# Nanobody mutations at the surface of a Leptospira UTRA domain-containing protein

The surface covered by the binder was a set of β-strands and neighbouring loops on a UTRA domain-containing protein from Leptospira. Acidic and basic side chains lay there among patches of leucine and isoleucine. The binder was a 120-residue nanobody (VHH). All structures were computed, and each effect came from comparing predicted interfaces, not from measurement.

Target sequence: MGHLVEGSTFSIHDSHSEYESLVNPGEEFEFHPWLASRIRDRIGMPDSILRLQEISCDEASCPVTETRVEVLRGQTLEPLYLFRFGRRKEQISKLDFQLSFERQKKLS

Starting binder sequence: EVQLVESGGGVVQPGGSLRLSCAASGFTLRFSTMYWYRQAAGIERELIARIFSNGNTLYVDSVKGRFTISRDNSENTMYLQMNSLRAEDTGLYYCAKEYLRQGGDPTLIWGQGTLVTVSS

Numbering runs sequentially along each chain rather than by an antibody scheme, and residues belong to the binder unless labelled as the target's. At the start, CDR1 met target H16 and R51, CDR2 covered target E20 and L22, and CDR3 stretched from target D14 to target R84 and K105.

## F52→Y/D105→P

The F52→Y/D105→P variant showed poorer predicted binding than the starting design and was set aside. F52 had rested against target E20, L22 and R51, while D105 had formed salt bridges with target R84 and K105. The variant could not be placed reliably, so its contacts were unknown. The added hydroxyl may have fitted poorly, or proline may have distorted CDR3.

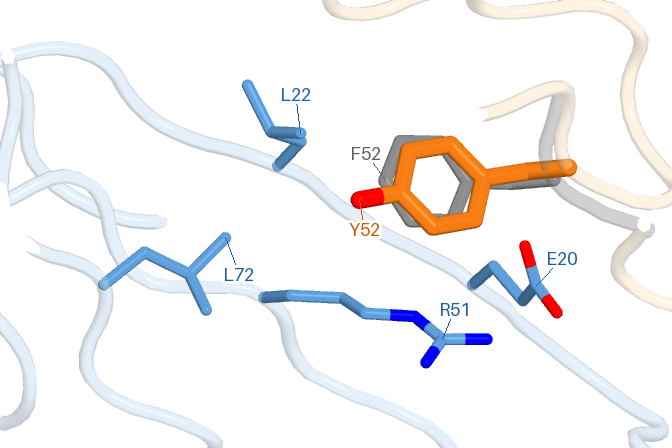
F52→Y beside target E20, L22, R51 and L72, with the old side chain gray, the new one orange and target residues blue. Here and below, any dashes link polar atoms that lie close in one sampled model; only those that persist from model to model count as bonds in the text.

## L58→Q/L100→D

Carrying L58→Q/L100→D, the nanobody was predicted to bind far more weakly than the starting design, which was retained. L58 had touched target L22 and L77. L100 had lain against target S15 and I55, with backbone hydrogen bonds to target D14 and S15. No dependable pose emerged, but making both leucines polar plausibly removed useful hydrophobic contact.

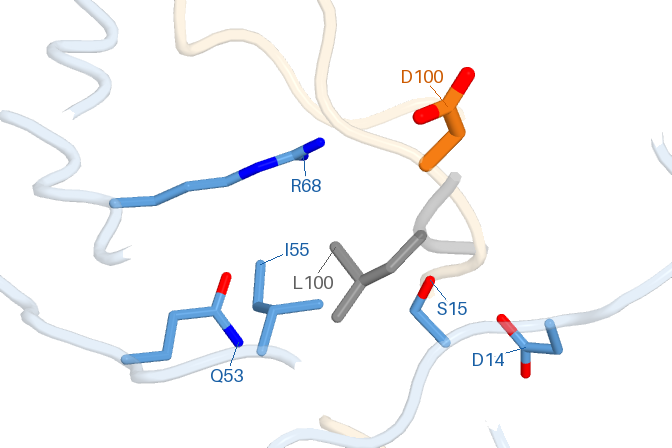
L100→D, laid onto the earlier design's pose, near target D14, S15, Q53, I55 and R68.

## R50→K/F52→I

The binder was altered by R50→K/F52→I, and its modelled grip stayed about the same. Lysine preserved the salt bridge to target E70 and remained near the like charge of target R51. Isoleucine covered target E20, L22 and R51 as phenylalanine had, suggesting that an aromatic ring was unnecessary there. Neither mutation was kept.

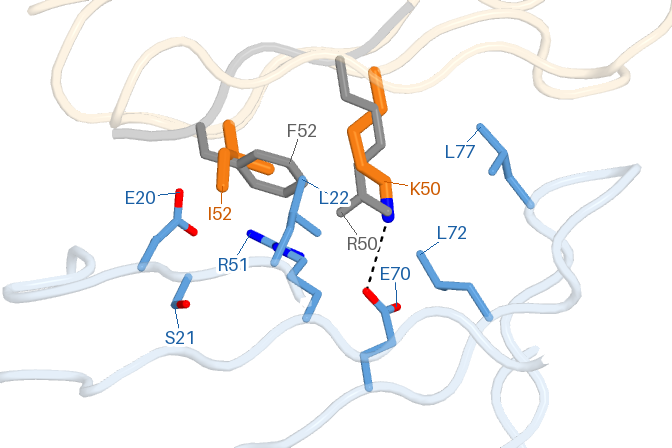
R50→K and F52→I among target E20, L22, R51 and E70.

## S32→Y/G104→E

S32→Y/G104→E seemed to help predicted binding, and this became the best design so far. In CDR1, S32 had only grazed target D14, whereas tyrosine lay against it and hydrogen-bonded to both it and the backbone of target S15. Position 104 kept its backbone hydrogen bonds to target R68 and R84.

Tyrosine's reach offered one explanation, and an acidic side chain near two arginines offered another, although no salt bridge appeared there. The pose also shifted, and neither mutation could be credited alone.

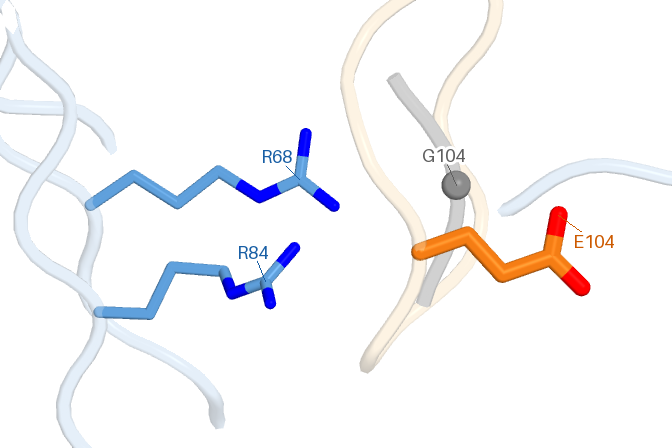
G104→E beside target R68 and R84.

## F31→S/Q102→R

F31→S/Q102→R weakened computed binding relative to the best design so far and was dropped. F31 had leaned on target H16 and shared a backbone hydrogen bond with target S17, but serine scarcely reached either. Arginine at 102 kept a bond to the backbone of target V64 and met target C57, while losing glutamine's contacts with target I55, S56 and E66. Either set of losses could have mattered.

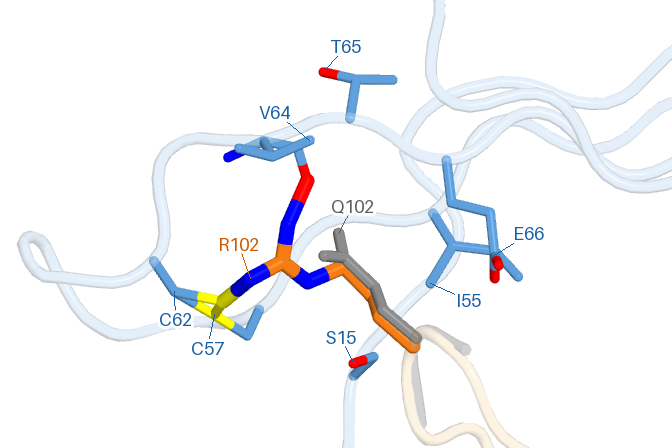
Q102→R near target I55, C57, V64 and E66.

## G103→K/E104→D

The predicted affinity of the G103→K/E104→D variant was far lower than that of the best design so far, which was retained. The backbone of G103 had bonded to target E66, and that of E104 to target R68 and R84. Both replacements made only glancing contact. Glycine permits backbone angles that other residues disfavor, so its loss may have reshaped the loop, though the shorter acid at 104 could also have contributed.

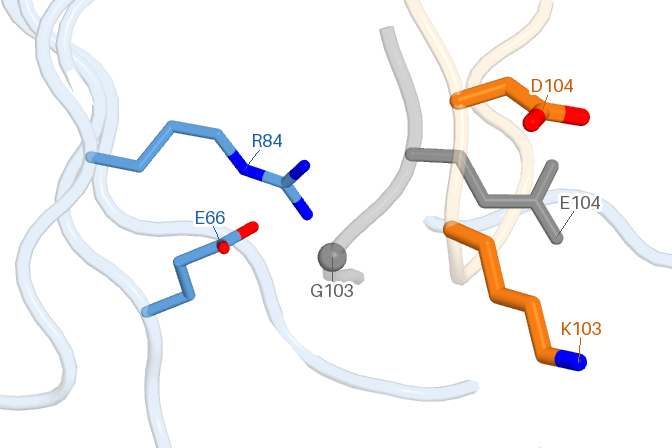
G103→K and E104→D near target E66 and R84.

## T33→S/F52→L

The T33→S/F52→L variant showed better predicted binding and became the best design so far. Serine gave up threonine's hydrogen bond to target R51. Leucine stayed against target L22 and R51 but no longer lay on target E20. A smaller aliphatic residue may have suited this patch, but the contacts, which only diminished, did not explain the improvement.

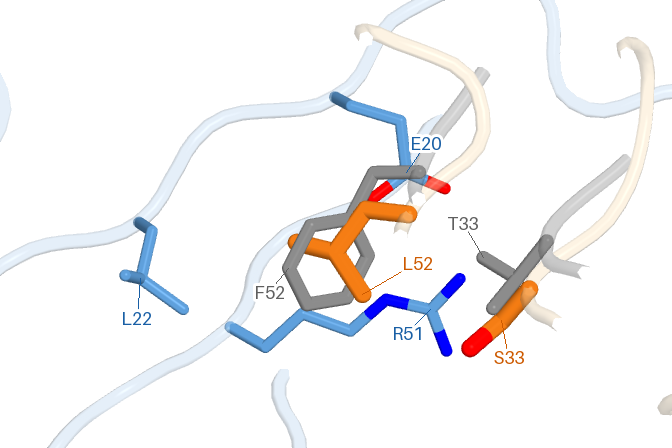
T33→S and F52→L beside target E20, L22 and R51.

## S33→W/N54→K

Carrying S33→W/N54→K, the nanobody was expected to bind more weakly than the best design so far. Serine had hardly reached target R51, whereas tryptophan pressed against target R51 and L72 and hydrogen-bonded to target E20. Lysine lost asparagine's close contact with target E20, despite its complementary charge. The pose shifted, perhaps to accommodate the bulky indole, and neither mutation was kept.

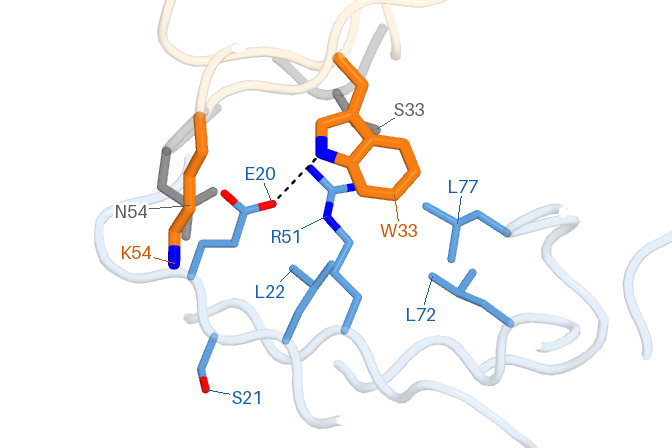
S33→W and N54→K among target E20, L22, R51 and L72.

## Y99→S/D105→E

Altering the binder by Y99→S/D105→E left its modelled grip about equal to that of the best design so far. Serine largely lost tyrosine's contact with target D14. D105 had formed salt bridges with target R84 and R103, whereas glutamate found no stable partner. These contacts therefore appeared dispensable, unless the two mutations offset each other. The pair was not carried forward.

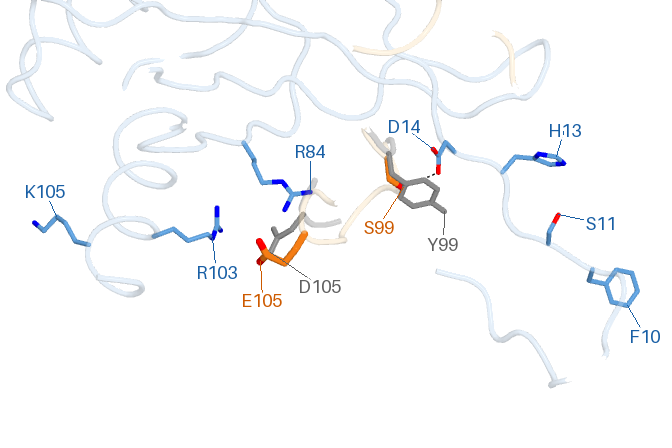
Y99→S and D105→E with target D14, R84, R103 and K105.

## N56→E/Y99→H

N56→E/Y99→H appeared to help computed binding, and this became the best design so far. Position 56 only brushed target L22 before and after, and histidine touched target D14 less than tyrosine had. Nearby, R101 replaced K97 as the salt-bridge partner of target D14. S53 also gained a hydrogen bond to target S17, and Q102 settled against target I55. The benefit may thus have been indirect, since the mutated residues' own contacts did not account for it.

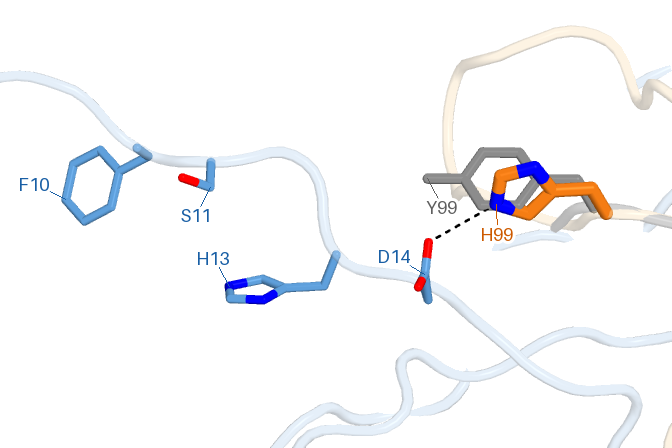
Y99→H near target F10, S11, H13 and D14.

## N54→K/Q102→T

N54→K/Q102→T weakened predicted binding relative to the best design so far and was set aside. Lysine again drew away from target E20, losing asparagine's hydrogen bond to that backbone. Threonine touched target I55, S56, C57, P63 and E66, but exchanged glutamine's hydrogen bonds to target I55 and T65 for others. F31 also lost its hold on target H16 and S17. The broader contact at 102 apparently did not make up for these losses.

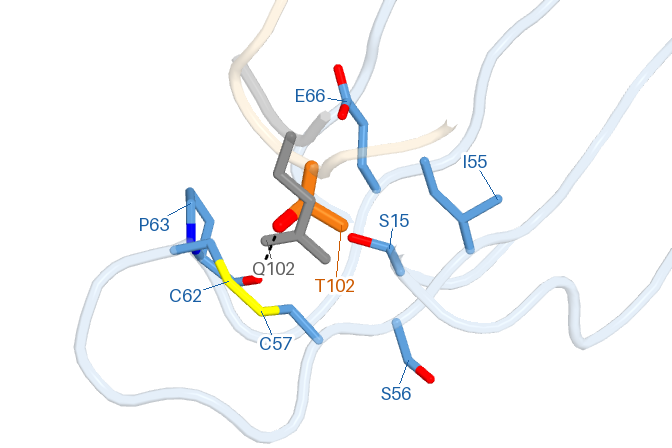
Q102→T among target I55, S56, C57, P63 and E66.

## Q102→P/D105→W

The computed affinity of the Q102→P/D105→W variant was far lower than that of the best design so far, and the pair was discarded. Proline still touched target I55 but lost glutamine's hydrogen bonds to target I55 and T65. Tryptophan replaced salt bridges to target R84, R103 and K105 with packing against target L82, K105 and L107. A stiffened loop, or a large neutral ring in a basic patch, could have been responsible.

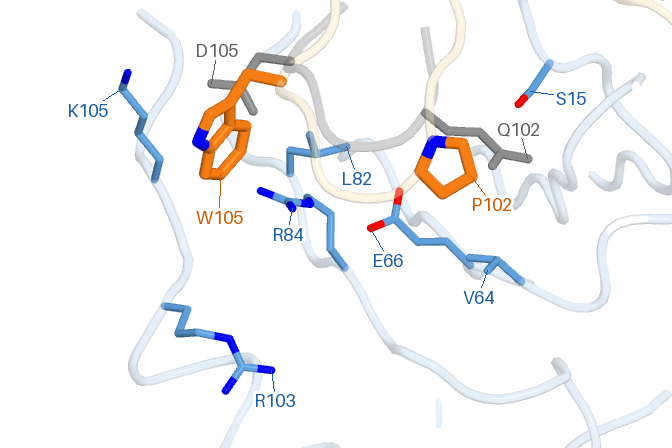
Q102→P and D105→W with target V64, E66, L82, R84 and K105.

## G103→D/L108→F

The G103→D/L108→F variant showed much poorer modelled binding than the best design so far and was not kept. Aspartate lost glycine's backbone bonds to target E66 and R84 and placed a negative charge near target E66, probably causing repulsion. Phenylalanine did not maintain leucine's contact with target L107, which may have added to the cost.

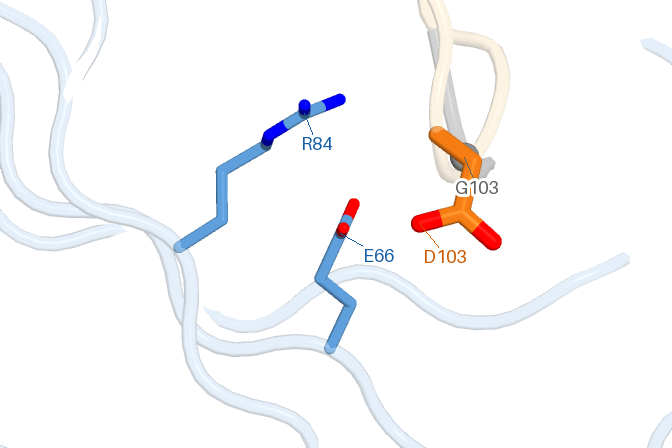
G103→D beside target E66 and R84.

## Y59→F/L100→R

Carrying Y59→F/L100→R, the nanobody was predicted to be a far weaker binder than the best design so far, which was retained. Either ring at 59 merely skimmed target L77. Arginine kept the backbone pairing with target S15 but lay against target S17 and I55, where leucine had met target S15 and H16. F31 and Y32 lost their bonds to the same strand, suggesting that the long, charged side chain had disturbed CDR1.

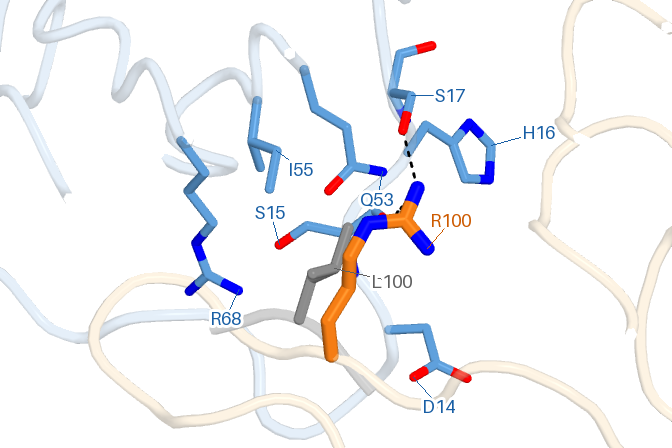
L100→R among target D14, S15, H16, S17 and I55.

## Q102→K/G103→L

With Q102→K/G103→L, the binder's modelled grip was looser than that of the best design so far. Lysine left glutamine's partners, target I55 and T65, for target C62 and the backbone of target V64. Leucine lost glycine's backbone bonds to target E66 and R84. Basic, acidic and hydrophobic residues had now all lost backbone bonding at 103, pointing to a need for glycine's small size or flexibility. Both mutations were dropped.

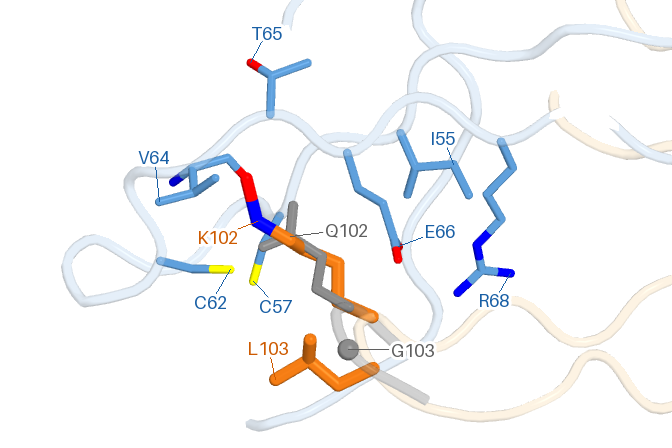
Q102→K and G103→L near target I55, C62, V64, T65 and E66.

## L52→Y/E104→G

L52→Y/E104→G seemed to hurt predicted binding greatly relative to the best design so far and was not adopted. Tyrosine met target E20, L22 and R51, as leucine did in that design, and glycine preserved the backbone bonds to target R68 and R84. The local contacts thus left the decline unexplained. Elsewhere, L58 parted from target L22, R101 lost its salt bridge to target D14, and Q102 lost its bond to target T65, hinting at a wider disturbance.

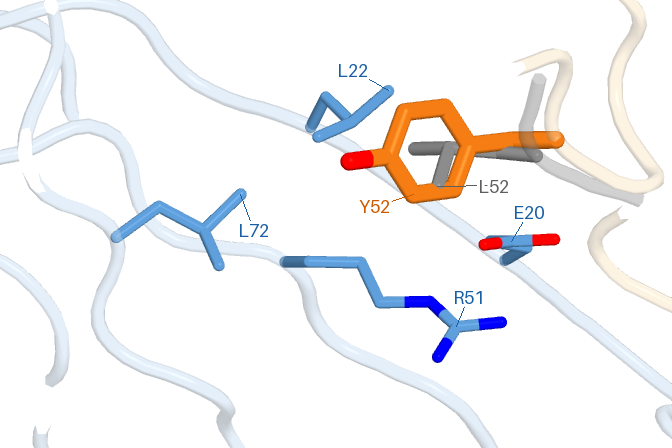
L52→Y beside target E20, L22, R51 and L72.

## The best design and what the target favored

The best design overall carried S32→Y/T33→S/F52→L/N56→E/Y99→H/G104→E. It was predicted to bind far better than the start, and its interface was modelled with confidence.

Final binder sequence: EVQLVESGGGVVQPGGSLRLSCAASGFTLRFYSMYWYRQAAGIERELIARILSNGETLYVDSVKGRFTISRDNSENTMYLQMNSLRAEDTGLYYCAKEHLRQGEDPTLIWGQGTLVTVSS

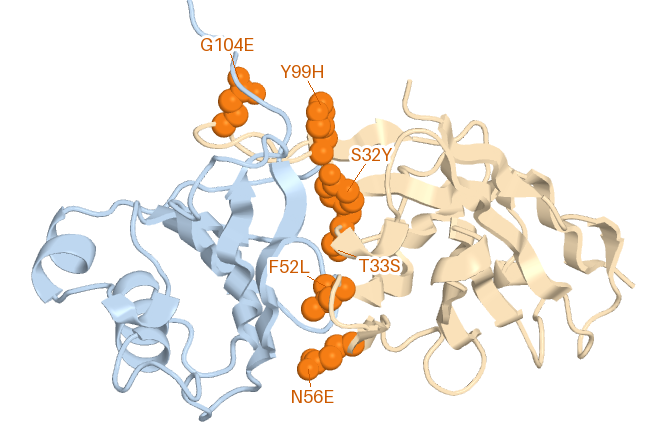
The whole final complex, with the target pale blue, the binder pale orange and side chains that differ from the start as orange spheres.

Because mutations came in pairs, preferences at single positions remained inferences. Along target D14 to S17, the predictions favored aromatic F31 and Y32 beside an uncharged, aliphatic L100, all combining packing with hydrogen bonds to the target's backbone. Around target E20, L22 and R51, they favored a small residue at 33, leucine at 52, and the short polar side chains of S53 and N54. L58 and V60 supplied hydrophobic contact at target L77.

In CDR3, the favored arrangement was glutamine at 102, bonded to target I55 and T65, followed by glycine at 103 and glutamate at 104, whose backbones engaged target E66, R68 and R84. Salt bridges joined R50 to target E70, E98 to target R51, and R101 to target D14. D105 faced the basic patch of target R84, R103 and K105, although glutamate was tolerated without those bridges. Positions 50 and 99 also accepted substitution.

The predictions argued against tyrosine at 52, tryptophan at 33, lysine at 54, either charge at 100, proline or tryptophan at 105, and every replacement tried for Q102, G103 or E104. Overall, they favored side chains that preserved the backbone hydrogen bonding of CDR1 and CDR3 over those that merely touched more of the target.